Side-chain swaps in a minibinder for a Variovorax DUF7281 protein

The target was a DUF7281 domain-containing protein from Variovorax.

Target sequence: MPYEVLLVCENLEPLLQLHEFTWLNEHVKGRPCMAIYRGGPRLFGTDAAARLLAHDDRPTLAFFDFDPKGLSMAASLPRREAVCLPPWPALREAVLAQKRTHLYTNSYQHSSAHLDAVDDASITLAWGRLRSLATGLNQEGFPR

Starting binder: MDIDDKFPDITIEELKKIFKKAGMDIEILEAEEVISISGKKITTLFLRNKKNPDEKIIVRFRLK

Nothing was measured in a lab; every structure and every effect on binding came from computer prediction.

In silico, threonine in place of the binder's Arg60 left affinity about the same. From the third strand, arginine had touched the target's Leu15 and Leu16 and hydrogen-bonded to their backbone. Threonine kept only the Leu15 packing and a backbone hydrogen bond to the target's Ala35, suggesting that the long side chain was dispensable. The starting design remained the reference.

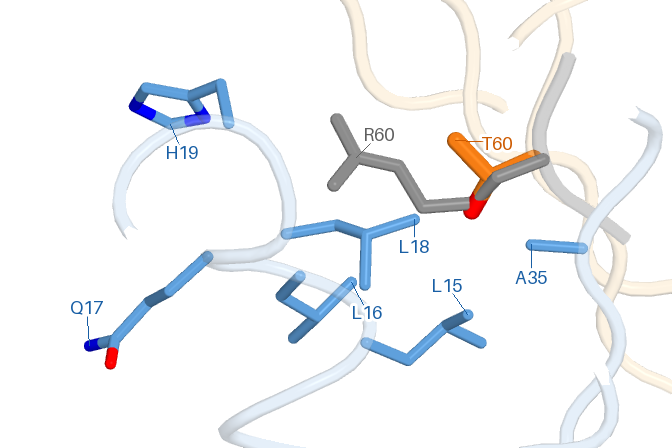
Threonine in place of binder Arg60 near target Leu15, Leu16 and Ala35, with the old side chain gray, the new one orange and target residues blue. These views use one predicted model apiece and draw its polar contacts as dashes; the text goes by what most predictions agree on, which may be fewer bonds.

When it came to valine in place of the binder's Ile58, predicted binding got better. Both residues lay against the target's Leu12, Leu15, Tyr37 and Phe44 and paired with the backbone of Tyr37. Elsewhere, binder Phe7 reached target Cys33 and binder Arg60 gained a hydrogen bond to target His19, though binder Val59 left target Met34. The smaller side chain may have let the third strand settle differently against this hydrophobic patch. This mutant became the reference.

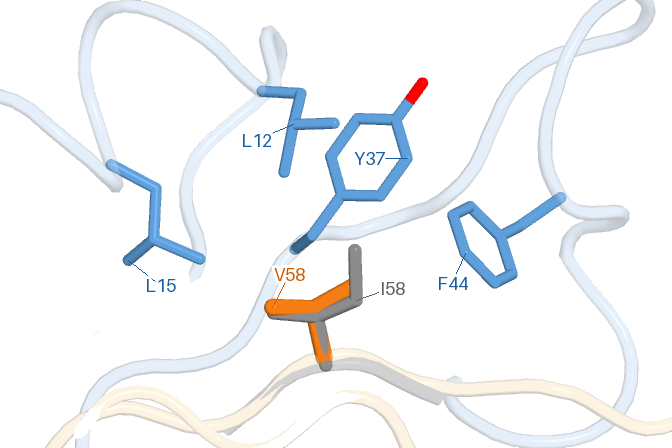
Valine in place of binder Ile58, beside target Leu12, Leu15, Tyr37 and Phe44.

Were the binder to take on asparagine in place of Glu55, the expected result would be a loss of binding. This third-strand glutamate had formed a salt bridge with the target's Arg51, whereas asparagine hydrogen-bonded to the target's Asp47. In this pose, a neutral contact was probably a poor trade for paired charges, and the swap was dropped.

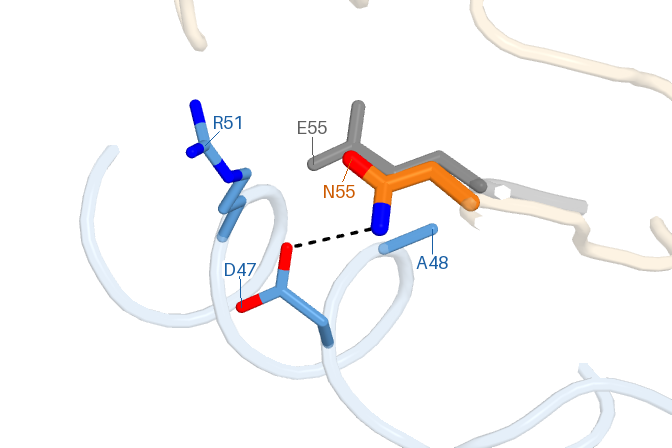
Asparagine in place of binder Glu55, with target Asp47, Ala48 and Arg51.

The mutant with arginine in place of the binder's Lys6 was predicted to be neither stronger nor weaker than the reference. The loop lysine had only grazed the target. Arginine rested on the target's Val28 and Gly30 and made a backbone hydrogen bond with its Cys33, but these additions brought no clear benefit and the swap was not kept.

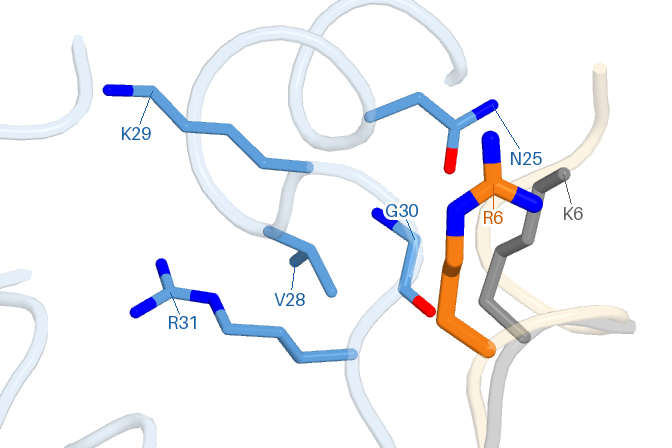
Arginine in place of binder Lys6, near target Asn25, Val28 and Gly30.

Glutamine in place of Lys56 on the binder: computed binding was flat against the reference. Both side chains leaned on the target's Phe44 from the third strand. Their methylene groups can each lie against an aromatic ring, so the positive charge seemed unnecessary. Lysine stayed.

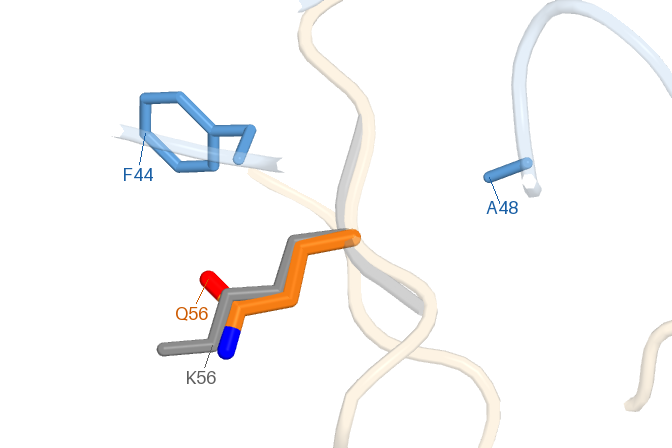
Glutamine in place of binder Lys56, with target Phe44 and Ala48.

With leucine in place of the binder's Lys56, the modelled association deteriorated. Leucine still touched the target's Phe44, but binder Ile57 lost target Ile36, and binder Glu55 came close to the like-charged target Asp47. The cost may have come from disturbing these neighbors, and the swap was discarded.

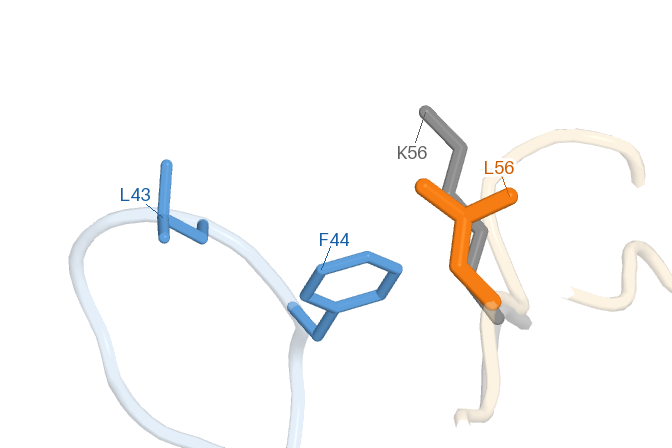
Leucine in place of binder Lys56, next to target Leu43 and Phe44.

In silico, glutamine in place of the binder's Asp4 made no real difference to affinity. Either loop residue sat against the target's His19, while binder Arg60 merely exchanged target Leu18 for Leu16. The contact apparently did not depend on a negative charge, and the reference stood.

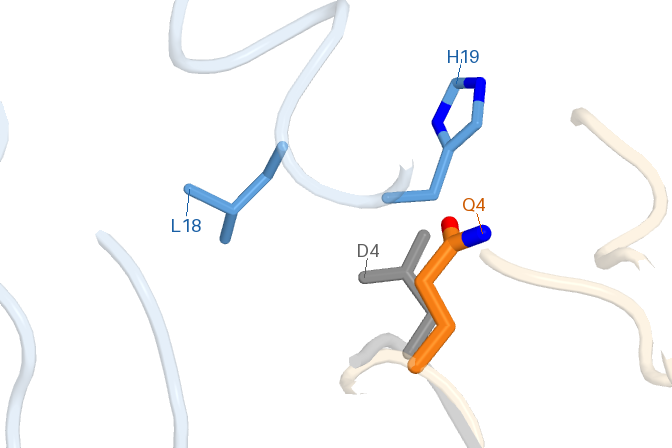
Glutamine in place of binder Asp4, near target Leu18 and His19.

As for alanine in place of the binder's Thr11, valine in place of its Leu15 and isoleucine in place of its Arg62, predicted binding improved. Loop position 11 had no lasting target contact before or after. In the first helix, leucine had only brushed the target's Met34, and valine now met its Pro2. On the third strand, Arg62 had held no stable contact, whereas isoleucine covered the target's Leu18 and formed a backbone hydrogen bond with its Cys33.

The pose shifted too. Binder Phe19 and Val59 reached target Met34 and binder Ile42 reached target His19, while binder Phe7, Pro8 and Ile10 lost contacts. Longer strand pairing and new hydrophobic packing were plausible reasons for the gain, but no single swap could be credited. All three were carried into the new reference.

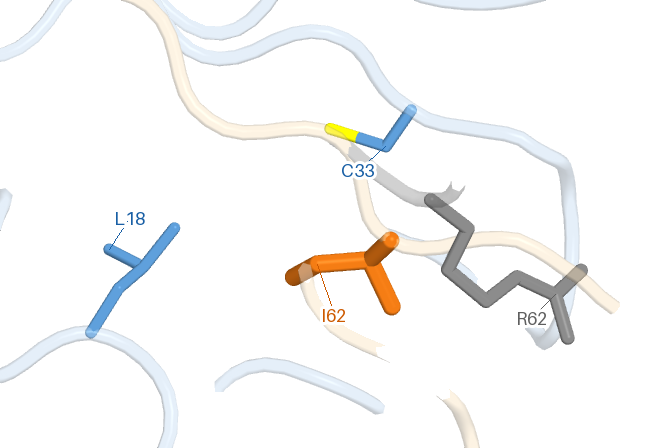
Isoleucine in place of binder Arg62 by target Leu18 and Cys33, with the old binder laid onto the new pose.

Giving the binder threonine in place of Ile18 led to a predicted loss of binding. From the first helix, isoleucine had covered the target's Pro2 and Tyr3. Threonine kept Tyr3, touched Leu52 and hydrogen-bonded to Arg58 on the target, and binder Glu14 gained a salt bridge to that arginine. However, binder Val15, Phe19 and Ile57 each lost a hydrophobic contact. The polar gains evidently did not compensate, and isoleucine was retained.

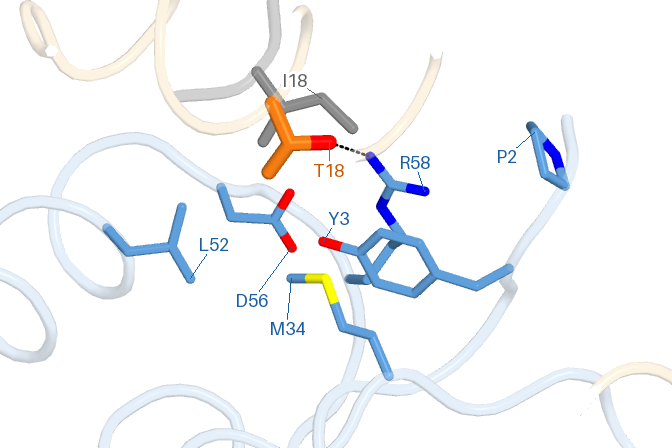
Threonine in place of binder Ile18, among target Pro2, Tyr3, Leu52 and Arg58.

A mutant built from the reference with proline in place of Val34, proline in place of Val58 and arginine in place of Ile62 was the weaker binder in the prediction. Binder position 34, on the first strand, lost its faint touch on target His19. Pro58 kept its backbone bond to target Tyr37 and packed on target Leu12, Tyr37 and Phe44, but left target Leu15. Arg62 still paired with target Cys33 but traded target Leu18 for a hydrogen bond to target Asn25. Prolines tend to strain strands, and the lost leucine contacts may also have mattered. The causes could not be separated, and none of the swaps was kept.

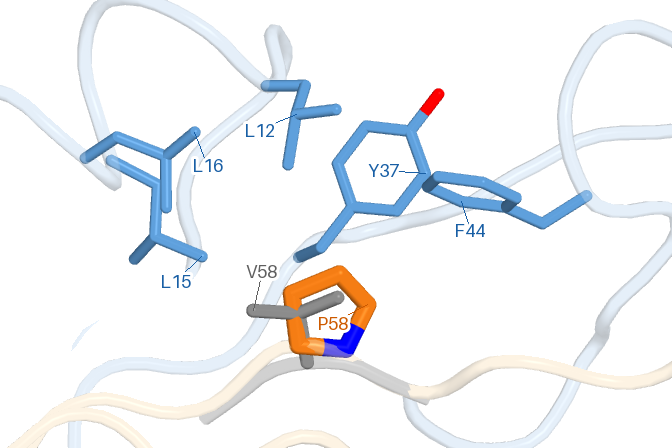
Proline in place of binder Val58, with target Leu12, Leu15, Tyr37 and Phe44.

Aspartate in place of Ala22, glutamate in place of Arg60 and leucine in place of Phe61 on the binder: computed binding was far below the reference. Like alanine, Asp22 touched the target's His55, adding a hydrogen bond to it and contact with the target's Arg51. Glu60 retained packing on target Leu15 and pairing with target Ala35, but lost arginine's other hydrogen bonds and its contact with target Leu16. Leu61 stayed on target Met34.

Meanwhile, the binder's first helix lost its hold on the target's Pro2 and Met34. A larger, charged residue at position 22 may have displaced it, although the strand swaps could have shared the blame. The set was rejected.

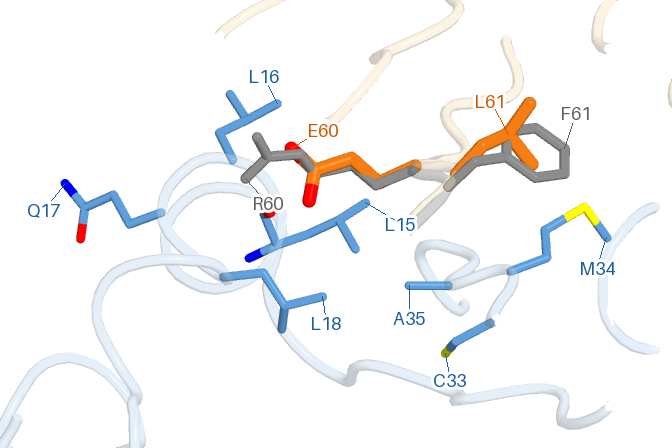
Glutamate in place of binder Arg60 and leucine in place of binder Phe61, near target Leu15, Leu16, Met34 and Ala35.

With arginine in place of Lys40, methionine in place of Phe46 and valine in place of Lys56, the binder's modelled association seemed to hold. The first two positions, on the second strand, went from glancing contacts to no persistent ones. Val56 lay on the target's Phe44 and bonded to the backbone of its Leu43. A hydrophobic residue was thus tolerated at position 56 in this combination, but the reference did not change.

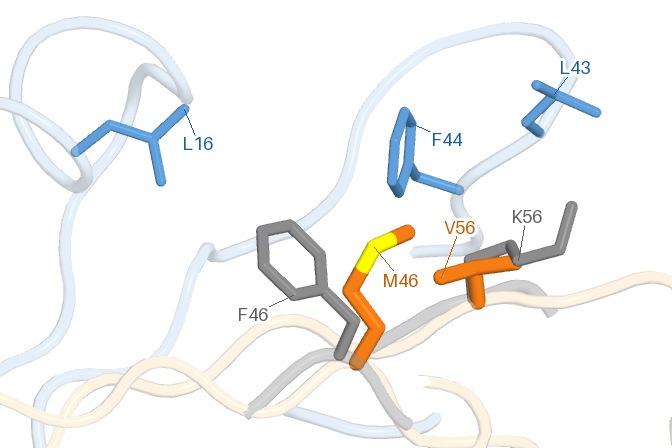
Valine in place of binder Lys56 and methionine in place of binder Phe46, with target Leu16, Leu43 and Phe44.

In silico, asparagine in place of the binder's Asp54 did not appreciably alter affinity. Both loop residues only skimmed the target's Leu43, so the charge probably had little to do at the interface. Binder Val58 gained target Phe44 while binder Phe19 lost target Leu52, and the swap was left behind.

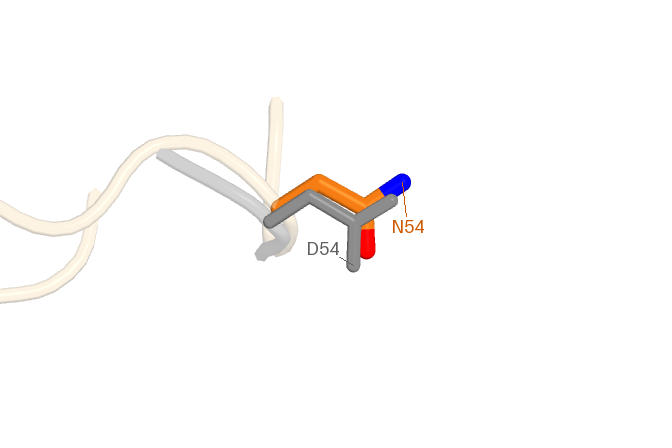
Asparagine in place of binder Asp54, with no target residue close enough to be drawn.

When it came to aspartate in place of the binder's Met24, predicted binding stayed about where it was. The loop methionine had spread over the target's Ala48, Arg51 and Leu52, and aspartate replaced that packing with a salt bridge to Arg51. The binder's first helix lost some contacts as its third strand gained others. These changes may have canceled out, and methionine remained.

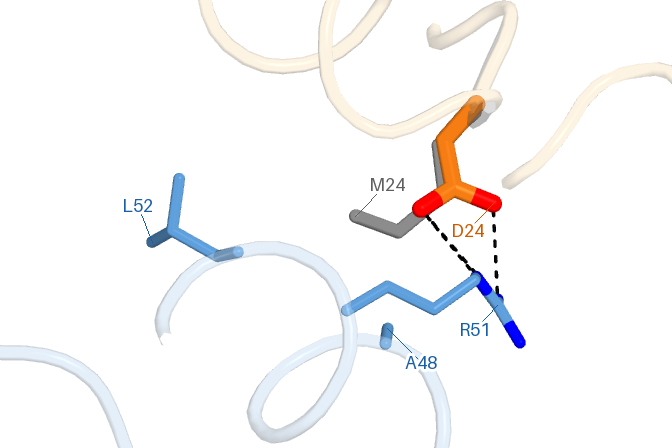
Aspartate in place of binder Met24, facing target Ala48, Arg51 and Leu52.

Were the binder to carry histidine in place of Ala22, a large loss of binding would be expected. Alanine had sat against the target's His55, and histidine touched its Leu52 as well. Yet further back along the helix, binder Val15 came off target Pro2 and binder Phe19 off target Met34. Together with the earlier mutant containing Asp22, this suggested that the helix had room only for a small side chain here. Alanine was kept.

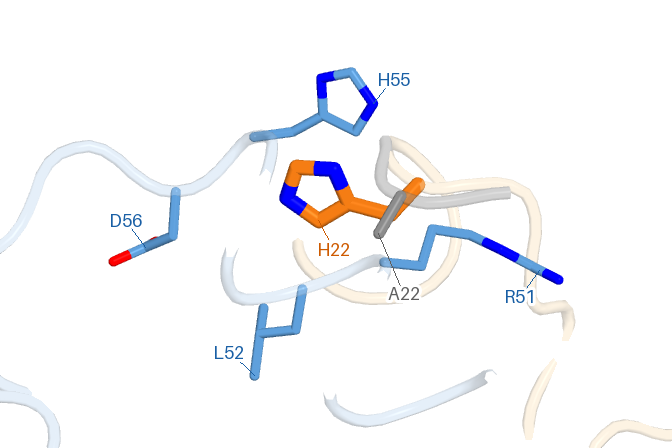
Histidine in place of binder Ala22, against target Arg51, Leu52 and His55.

The mutant with leucine in place of Ile18, glutamate in place of Asp54 and arginine in place of Glu55 was computed to be about as strong a binder as the reference. Leu18 left the target's Pro2 but kept Tyr3 and reached Met34 and Leu52, perhaps standing in for binder Phe19, which lost both. Binder position 54 stayed marginal.

In this reference, binder Glu55 had contacted target Ala48 and no longer bridged to Arg51, which may explain why reversing its charge was tolerated. Arginine bonded to the backbone of target Arg42 instead. The swaps were not adopted.

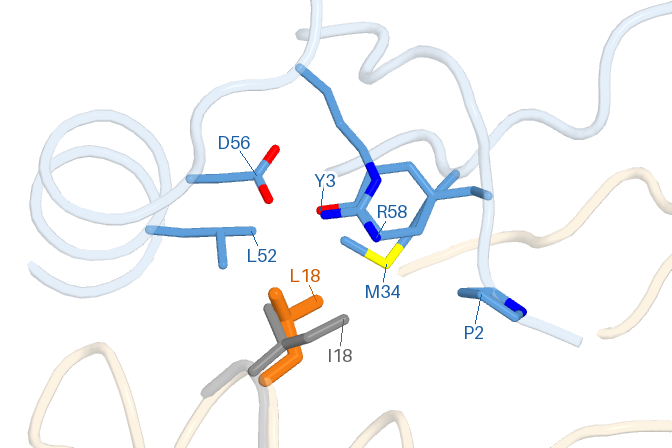
Leucine in place of binder Ile18, among target Pro2, Tyr3, Met34 and Leu52.

Threonine in place of Arg60 on the binder, this time in the current reference: predicted binding was up. Arginine's contacts with the target's Leu16 and His19 disappeared. Threonine kept the pairing with target Ala35, packed against and hydrogen-bonded to target Leu15, and added target Leu18.

In the starting design, the same swap had been neutral, and threonine had neither reached Leu18 nor bonded to Leu15. The intervening changes may have positioned this short, strand-favoring residue to do both. This mutant became the reference.

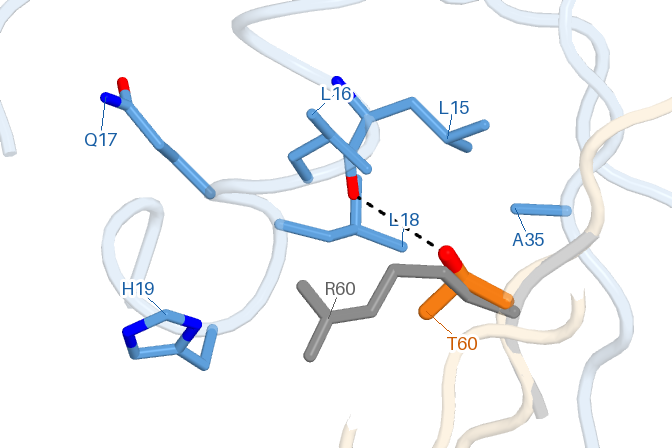
Threonine in place of binder Arg60, with target Leu15, Leu16, Leu18, His19 and Ala35.

With leucine in place of the binder's Ile10, the modelled association weakened. Neither loop residue had a sustained target contact, but binder Ala11 lost target Pro2, and binder Phe19 lost target Met34 and Leu52. The effect was presumably indirect, perhaps through the seating of the first helix, and the swap was dropped.

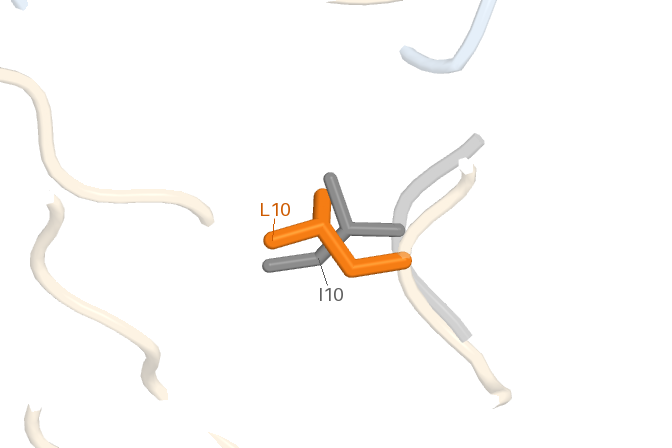
Leucine in place of binder Ile10, with no target residue near enough to be shown.

The best design overall carried Ala11, Val15, Val58, Thr60 and Ile62. It was predicted to bind far better than the start, with a confidently modelled interface.

Final binder: MDIDDKFPDIAIEEVKKIFKKAGMDIEILEAEEVISISGKKITTLFLRNKKNPDEKIVVTFILK

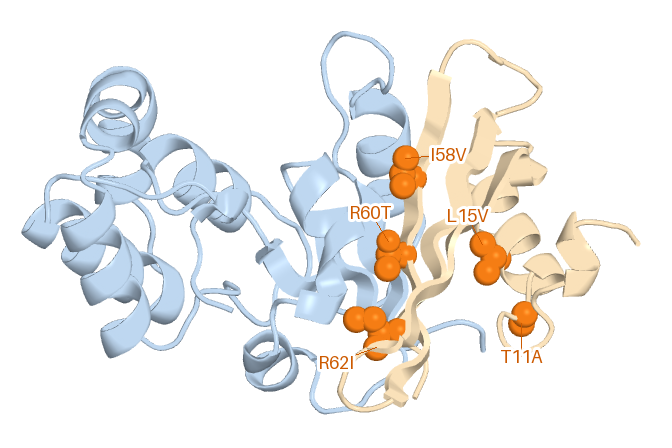
The whole final complex, with the target pale blue, the binder pale orange and side chains that differ from the start as orange spheres.

For this target, the predictions favored a binder strand whose positions 58, 60 and 62 paired with the backbone of target Tyr37, Ala35 and Cys33. Compact, beta-branched side chains suited those positions: valine against target Leu12, Leu15 and Phe44, threonine against Leu15 and Leu18 once the pose had shifted, and isoleucine against Leu18. On the strand's other face, hydrophobic Ile57, Val59 and Phe61 covered target Met34, Ile36 and Ala48.

The predictions also favored a helix with nonpolar residues at binder positions 15, 18 and 19, facing target Pro2, Tyr3, Met34 and Leu52, and a small alanine at 22 beside target His55. Binder position 24 accepted either hydrophobic packing or an acidic partner for target Arg51. The changes to avoid were bulk at binder position 22, threonine at 18, leucine at 10 or 56, removal of the charge at 55 while it formed a salt bridge, and probably prolines in the strands. Extra hydrogen bonds and salt bridges were no guarantee of better predicted binding, especially when hydrophobic packing was lost along the way.